Interviewer: The target, a bacterial HPt domain-containing protein, is: MITVDKLNTFGANTAEGLARCFGNEALYLKLVATIPGEGNFDKLKDSIAAKDKKNAFEAAHALKGVLGNLSLTPIYTPVAEITELLRSETDMDYKSLLGTILEKKDELSRLCAD

The starting 85-residue minibinder is: MQKSVKVSSDDGFWGLLVQVSENGIKIMPFIQEDENDTPVYEEYVEEMKELVKEEAKKKKIKDFVDWIKKDLKEEFPNIRILELD

A model of the two together, with the target as the first chain:
Amino acid sequence: MITVDKLNTFGANTAEGLARCFGNEALYLKLVATIPGEGNFDKLKDSIAAKDKKNAFEAAHALKGVLGNLSLTPIYTPVAEITELLRSETDMDYKSLLGTILEKKDELSRLCAD
Amino acid sequence: MQKSVKVSSDDGFWGLLVQVSENGIKIMPFIQEDENDTPVYEEYVEEMKELVKEEAKKKKIKDFVDWIKKDLKEEFPNIRILELD
């Protein structure tokens, strides 16, 4: 079961995230537990593989929104970075940055699984 | 009885976290700031917050949650509703 202590060790700003959830720990943890199943992680991966920068941007931008509102900094930071690179359609290899994003998401998934 | 509902835009950047109980309603608007997006989000969030606040005064908890799930989307079609409890 995911806990605030495990999220702090993961690097989340749980004080900020809890404040956005009325200080309600159970509510915050329930919202955090929905993130590993967020479909935009797969959309981001698939769009990058297809070299579709516009769809990749849309997926990254949506992830940035939900991650920022839960203060999930370890995933938010690389997602915010890839969002801006995709917004400007920067010609680069996105695989390393995508790998970082997915690794952090998988780490959160393991914490939620218990 | 307490009911919690997250109302969010399709892109996740704005919405309301709503908690209603016998003791009243709590609404936490959220807007994830993005310096490259327009400020339209503030207007949408404020309009939705005021509508939700007014409807919460008129309705029992069950009717209010049903209203959010069924009718709010008619006013704000690009939202997603997540019932949390």

Where do they meet?

Designer: The binder's sheet covers the target's C21, F22, L27 and L31, while its loops reach the target's H61, K64, N69, E84 and R87. All structures and binding effects here come from computer prediction, with nothing measured in a laboratory.

Interviewer: The first mutant is T38A, in the binder's first helix.

Designer: T38 has no stable contact with the target. The edit brings a predicted gain and becomes the incumbent, the best design so far. A38 makes no contact either, but binder K6 and D34 gain hydrogen bonds to target N69 and Y76, suggesting an indirect effect.

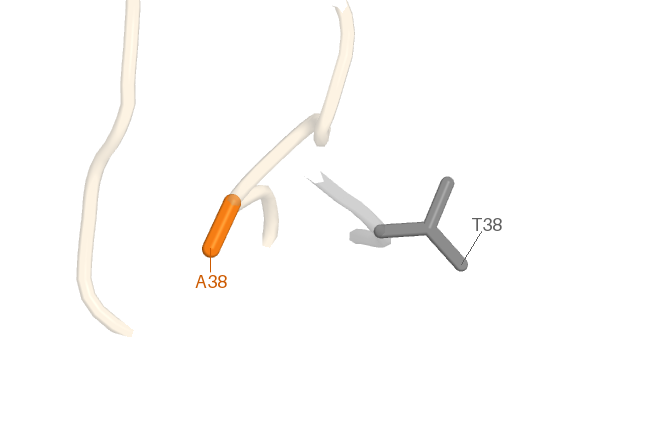
T38A, with the old binder overlaid on the new pose and no target residue near enough to draw; close-ups show old side chains gray, new ones orange and target residues blue. Only one of the repeated predictions is pictured each time, with dashes for its possible hydrogen bonds; the discussion ignores those that don't recur across predictions.

Interviewer: What about S4F/L17Y/Q19L/D37N?

Designer: In the sheet, S4 grazes target L27, Q19 grazes target F22, N24 and L27, and L17 nestles among target C21, F22, L27 and L31. Loop residue D37 pairs with target H61, K64 and R87. A loss is predicted, so the incumbent stays. F4 and L19 rest on target L27 and F22, but Y17 keeps only target L31 and N37 lets go. Lost hydrophobic packing or lost salt bridges could be responsible.

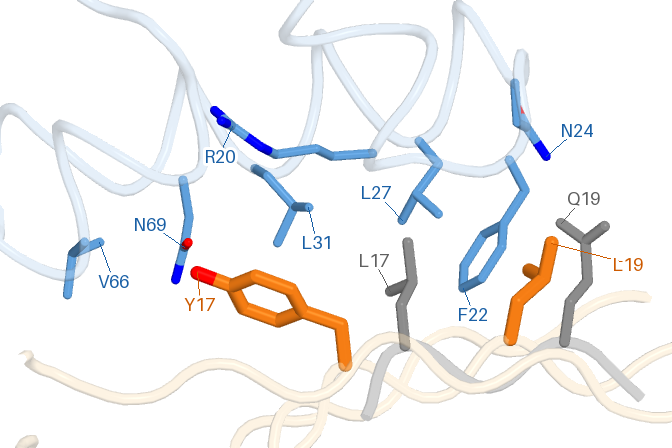
L17Y and Q19L near target F22, L27 and L31.

Interviewer: And G12Q/F13N, in a loop?

Designer: G12 brushes target G65 and V66, and F13 lies against target H61, K64 and G65. The predicted gain is large, and both edits are kept. Q12 settles on target A62 and V66, while N13 hydrogen-bonds to target H61's side chain and backbone. Added packing and a polar partner for histidine may both help.

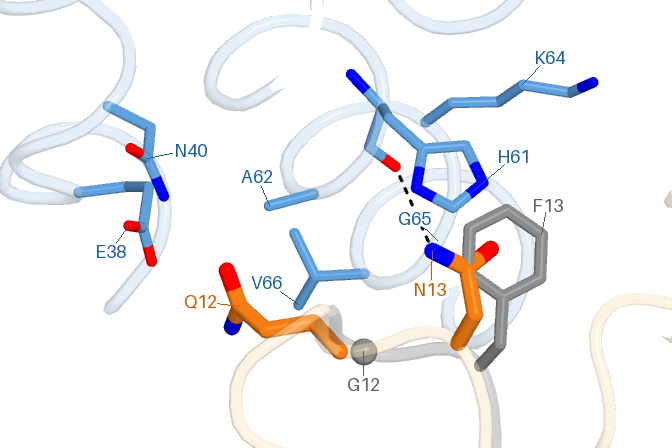
G12Q and F13N beside target H61, A62 and V66.

Interviewer: How does M28V/L84S fare?

Designer: M28, on the third strand, covers target R20 and F22. L84, near the binder's end, touches target L27 and L31, and its backbone hydrogen-bonds to target K30. This mutant suffers a large predicted loss and is dropped. Its placement is too uncertain to describe contacts, though both shorter side chains plausibly remove hydrophobic cover.

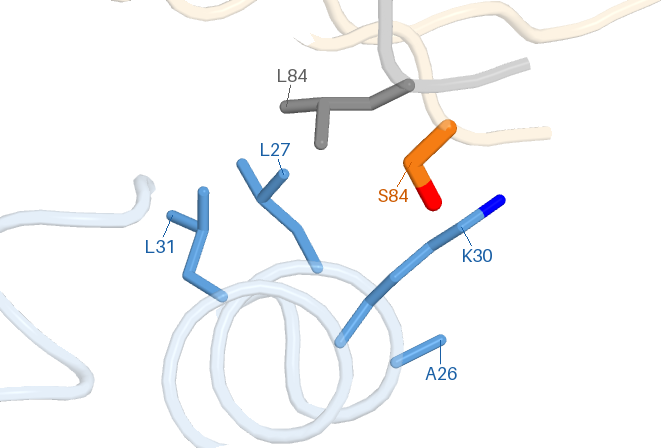
L84S with target L27, K30 and L31.

Interviewer: Take K6R/I31V/N36P/E43K.

Designer: K6, on the first strand, leans on target L31; the others have no lasting target contact. Together they yield a predicted gain and form the new incumbent. R6 keeps that packing and hydrogen-bonds to target N69, while loop residue P36 meets target R87. V31 and K43 stay clear. Arginine's reach or proline's stiffness may help, but neither is isolated.

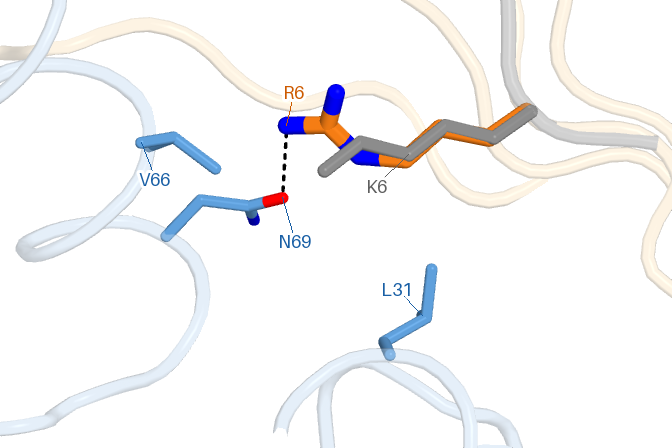
K6R near target L31, V66 and N69.

Interviewer: What happens with F30N/E35D?

Designer: F30, on the third strand, rests on target N69. Loop residue E35 hydrogen-bonds to target H61 and forms salt bridges with target K64 and R87, close to the like charge of target E84. Predicted binding is essentially unchanged, so the incumbent holds. N30 still touches target N69, though binder R6 loses its bond there. The shorter D35 keeps target H61 but sheds both salt bridges and repulsion, which may offset each other.

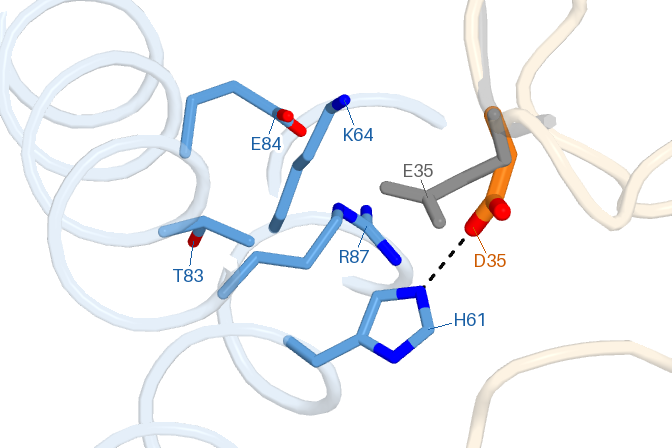
E35D among target H61, K64, E84 and R87.

Interviewer: And Q32M alone?

Designer: Q32, in a loop, lies along target K64 and hydrogen-bonds to its backbone. The prediction shows no real change, and the edit is not kept. M32 trades the bond for packing across target K64 and G65, apparently an even exchange.

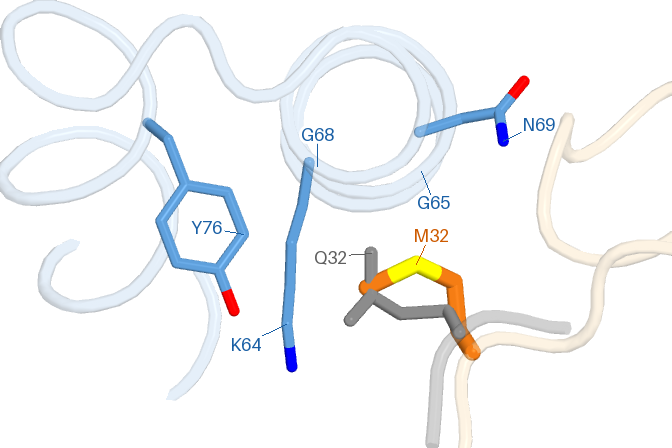
Q32M beside target K64 and G65.

Interviewer: What does V20P do?

Designer: V20 sits on the second strand without steadily touching the target. The result is a predicted loss, so valine stays. P20 makes no contact either, but binder L84 loses its bond to target K30. Proline lacks a backbone NH and may distort the sheet.

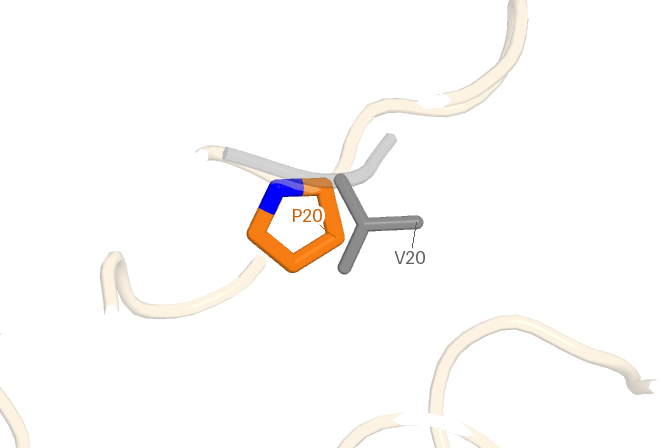
V20P, with no target residue close enough to draw.

Interviewer: Consider I27R/M28E/E35L/Y41R.

Designer: I27, on the third strand, skims target F22, and helical Y41 skims target H61. M28 covers target R20 and F22, and E35 engages target H61, K64 and R87. The mutant comes out level in predicted binding and is set aside. R27 and E28 keep the old contacts, R41 has none, and L35 only touches target H61. Binder Q32 gains hydrogen bonds to that histidine, perhaps compensating for the lost salt bridges.

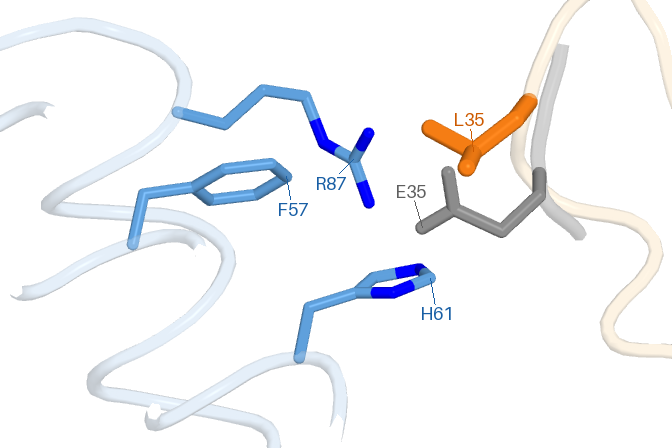
E35L near target F57, H61 and R87, with the old binder overlaid on the new pose.

Interviewer: What about I27L?

Designer: I27 only skims target F22, and the swap leaves predicted binding about where it was. Binder L27 is just as peripheral, which probably explains the tolerance. The incumbent remains.

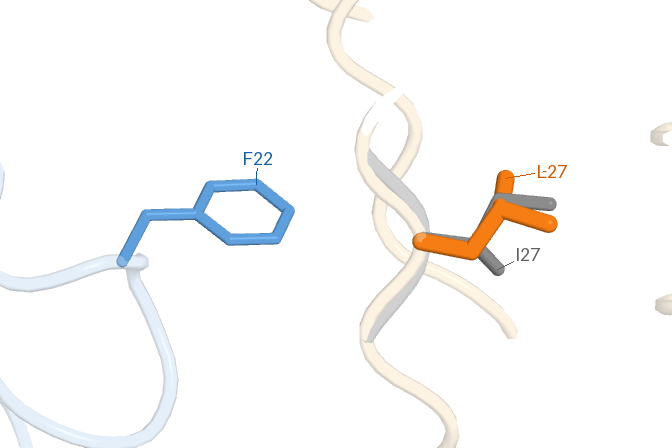
I27L beside target F22.

Interviewer: And R80S/L84M?

Designer: R80, on the fourth strand, has no steady target partner; L84 contacts target L27, K30 and L31. The pair is rejected with a predicted loss. S80 stays clear, and M84 retains the hydrophobic contacts but not the backbone bond to target K30. Binder R6's bond to target N69 also goes. Leucine's shape may suit this patch better, though R80S could contribute.

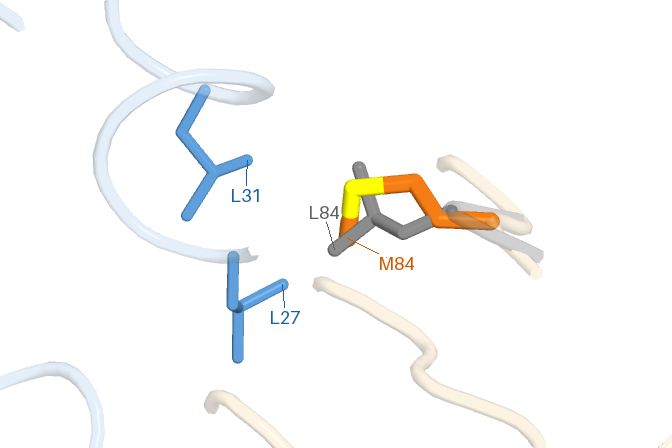
L84M against target L27 and L31.

Interviewer: How about Q19L/M28Q?

Designer: From neighboring strands, both old residues touch target F22, and M28 also reaches target R20. Here the model gives a loss, and neither edit is kept. L19 and Q28 have the same partners as before, so the contacts leave this unexplained.

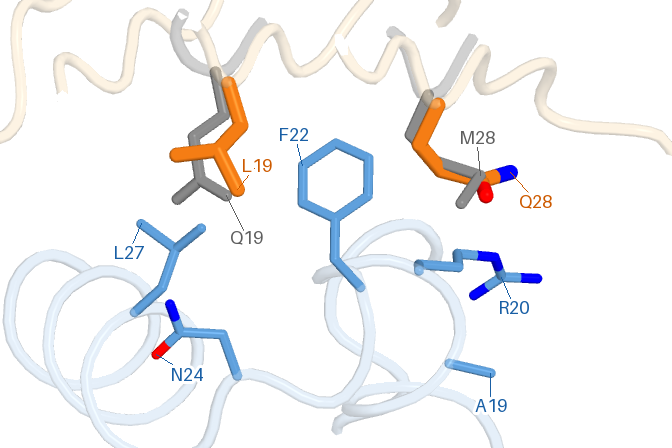
Q19L and M28Q around target R20 and F22.

Interviewer: What comes of Q12D/D85P?

Designer: Q12 rests on target A62 and V66, and the terminal D85 grazes target K30. A large predicted loss leaves the incumbent in place. D12 still packs there but sits near target E38, where like charges may repel. P85 takes over the backbone bond to target K30 from binder L84, so a shifted tail could matter too.

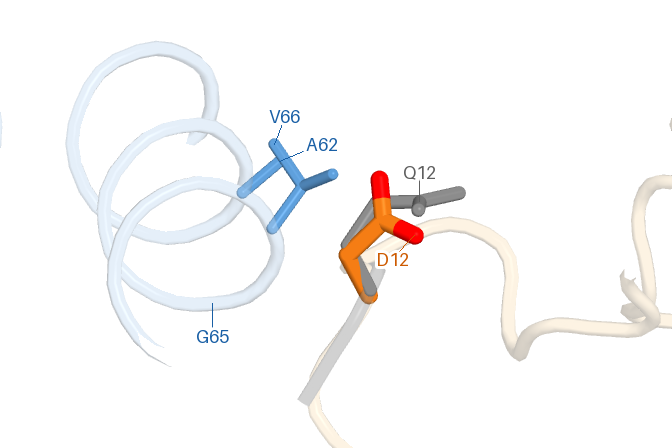
Q12D by target A62, G65 and V66.

Interviewer: And F30N/D85Y?

Designer: F30 lies on target N69, and D85 just reaches target K30. Predicted binding takes a large loss, and the mutant is discarded. N30 and Y85 keep those contacts, while binder R6 and Q32 lose their bonds to target N69 and K64. Since F30N was tolerated alongside E35D, suspicion falls on D85Y, which removes a negative charge near a lysine, or on the combination.

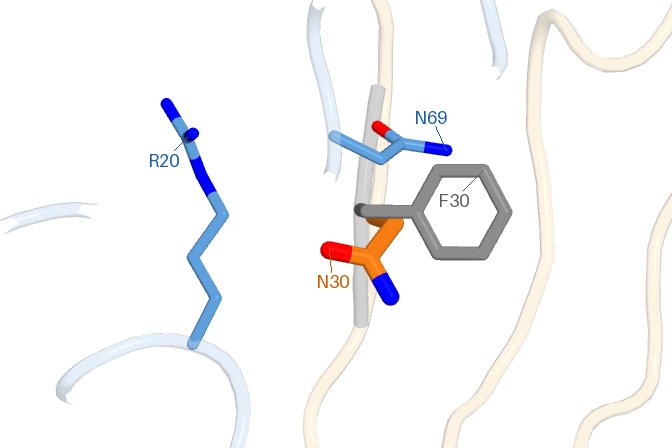
F30N near target R20 and N69.

Interviewer: What of K26L/F30M?

Designer: On the third strand, K26 touches target F22 and F30 touches target N69. The predicted loss is large, so both originals stay. L26 and M30 keep those partners, but binder R6 again loses target N69, and binder D11 leaves target H61. These shifts may contribute, though neither edit can be singled out.

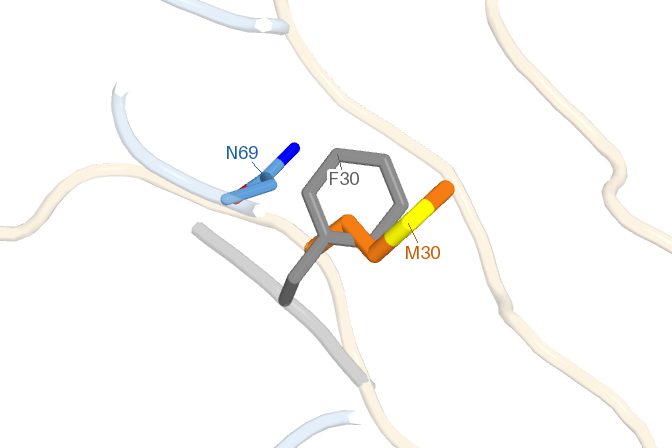
F30M next to target N69.

Interviewer: And F30K by itself?

Designer: This replaces the ring lying on target N69. It gives a predicted loss and is not adopted. K30 on the binder still touches that asparagine, but binder R6 and D34 lose their bonds to target N69 and Y76. Every replacement of F30 coincides with losing the R6 bond, so the ring may help position it, although F30N/E35D shows that this need not be costly.

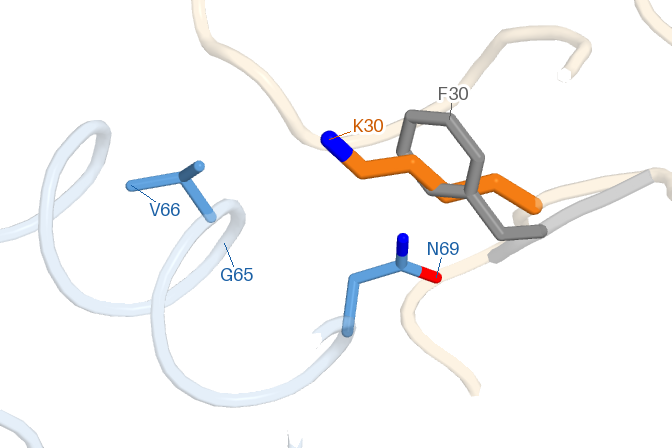
F30K near target G65, V66 and N69.

Interviewer: Which design comes out best overall?

Designer: T38A/G12Q/F13N/K6R/I31V/N36P/E43K, with a confidently modelled interface and a large predicted gain over the start: MQKSVRVSSDDQNWGLLVQVSENGIKIMPFVQEDEPDAPVYEKYVEEMKELVKEEAKKKKIKDFVDWIKKDLKEEFPNIRILELD

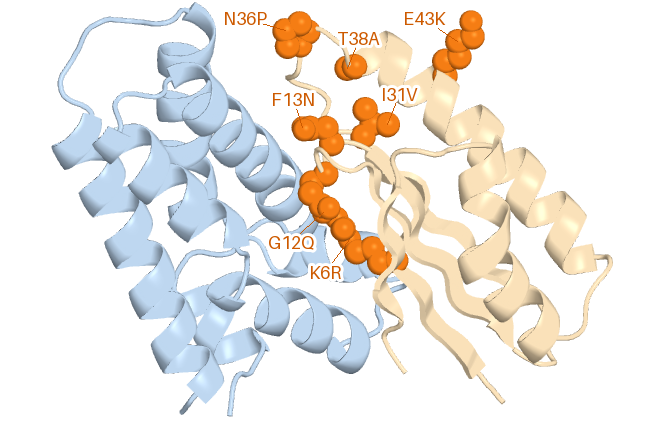
The final complex, target pale blue and binder pale orange, with side chains changed from the start as orange spheres.

Interviewer: So what does this target want?

Designer: The predictions favor leucines at binder positions 17 and 84 against target L27 and L31, with binder Q19, K26 and M28 around target F22. They favor neutral amides at binder 12 and 13, packing on target A62 and V66 and hydrogen-bonding to target H61. At target N69 they favor binder R6 with F30 alongside, and near target K64 and R87 an acidic loop, though binder 32 and 35 accept substitutes, as does peripheral 27.

They disfavor proline at binder 20 and lysine at 30. With less certainty, because these edits come in combinations, they disfavor an acid at 12, leucine at 19, shrinking 28 and 84 together, and replacing the terminal D85.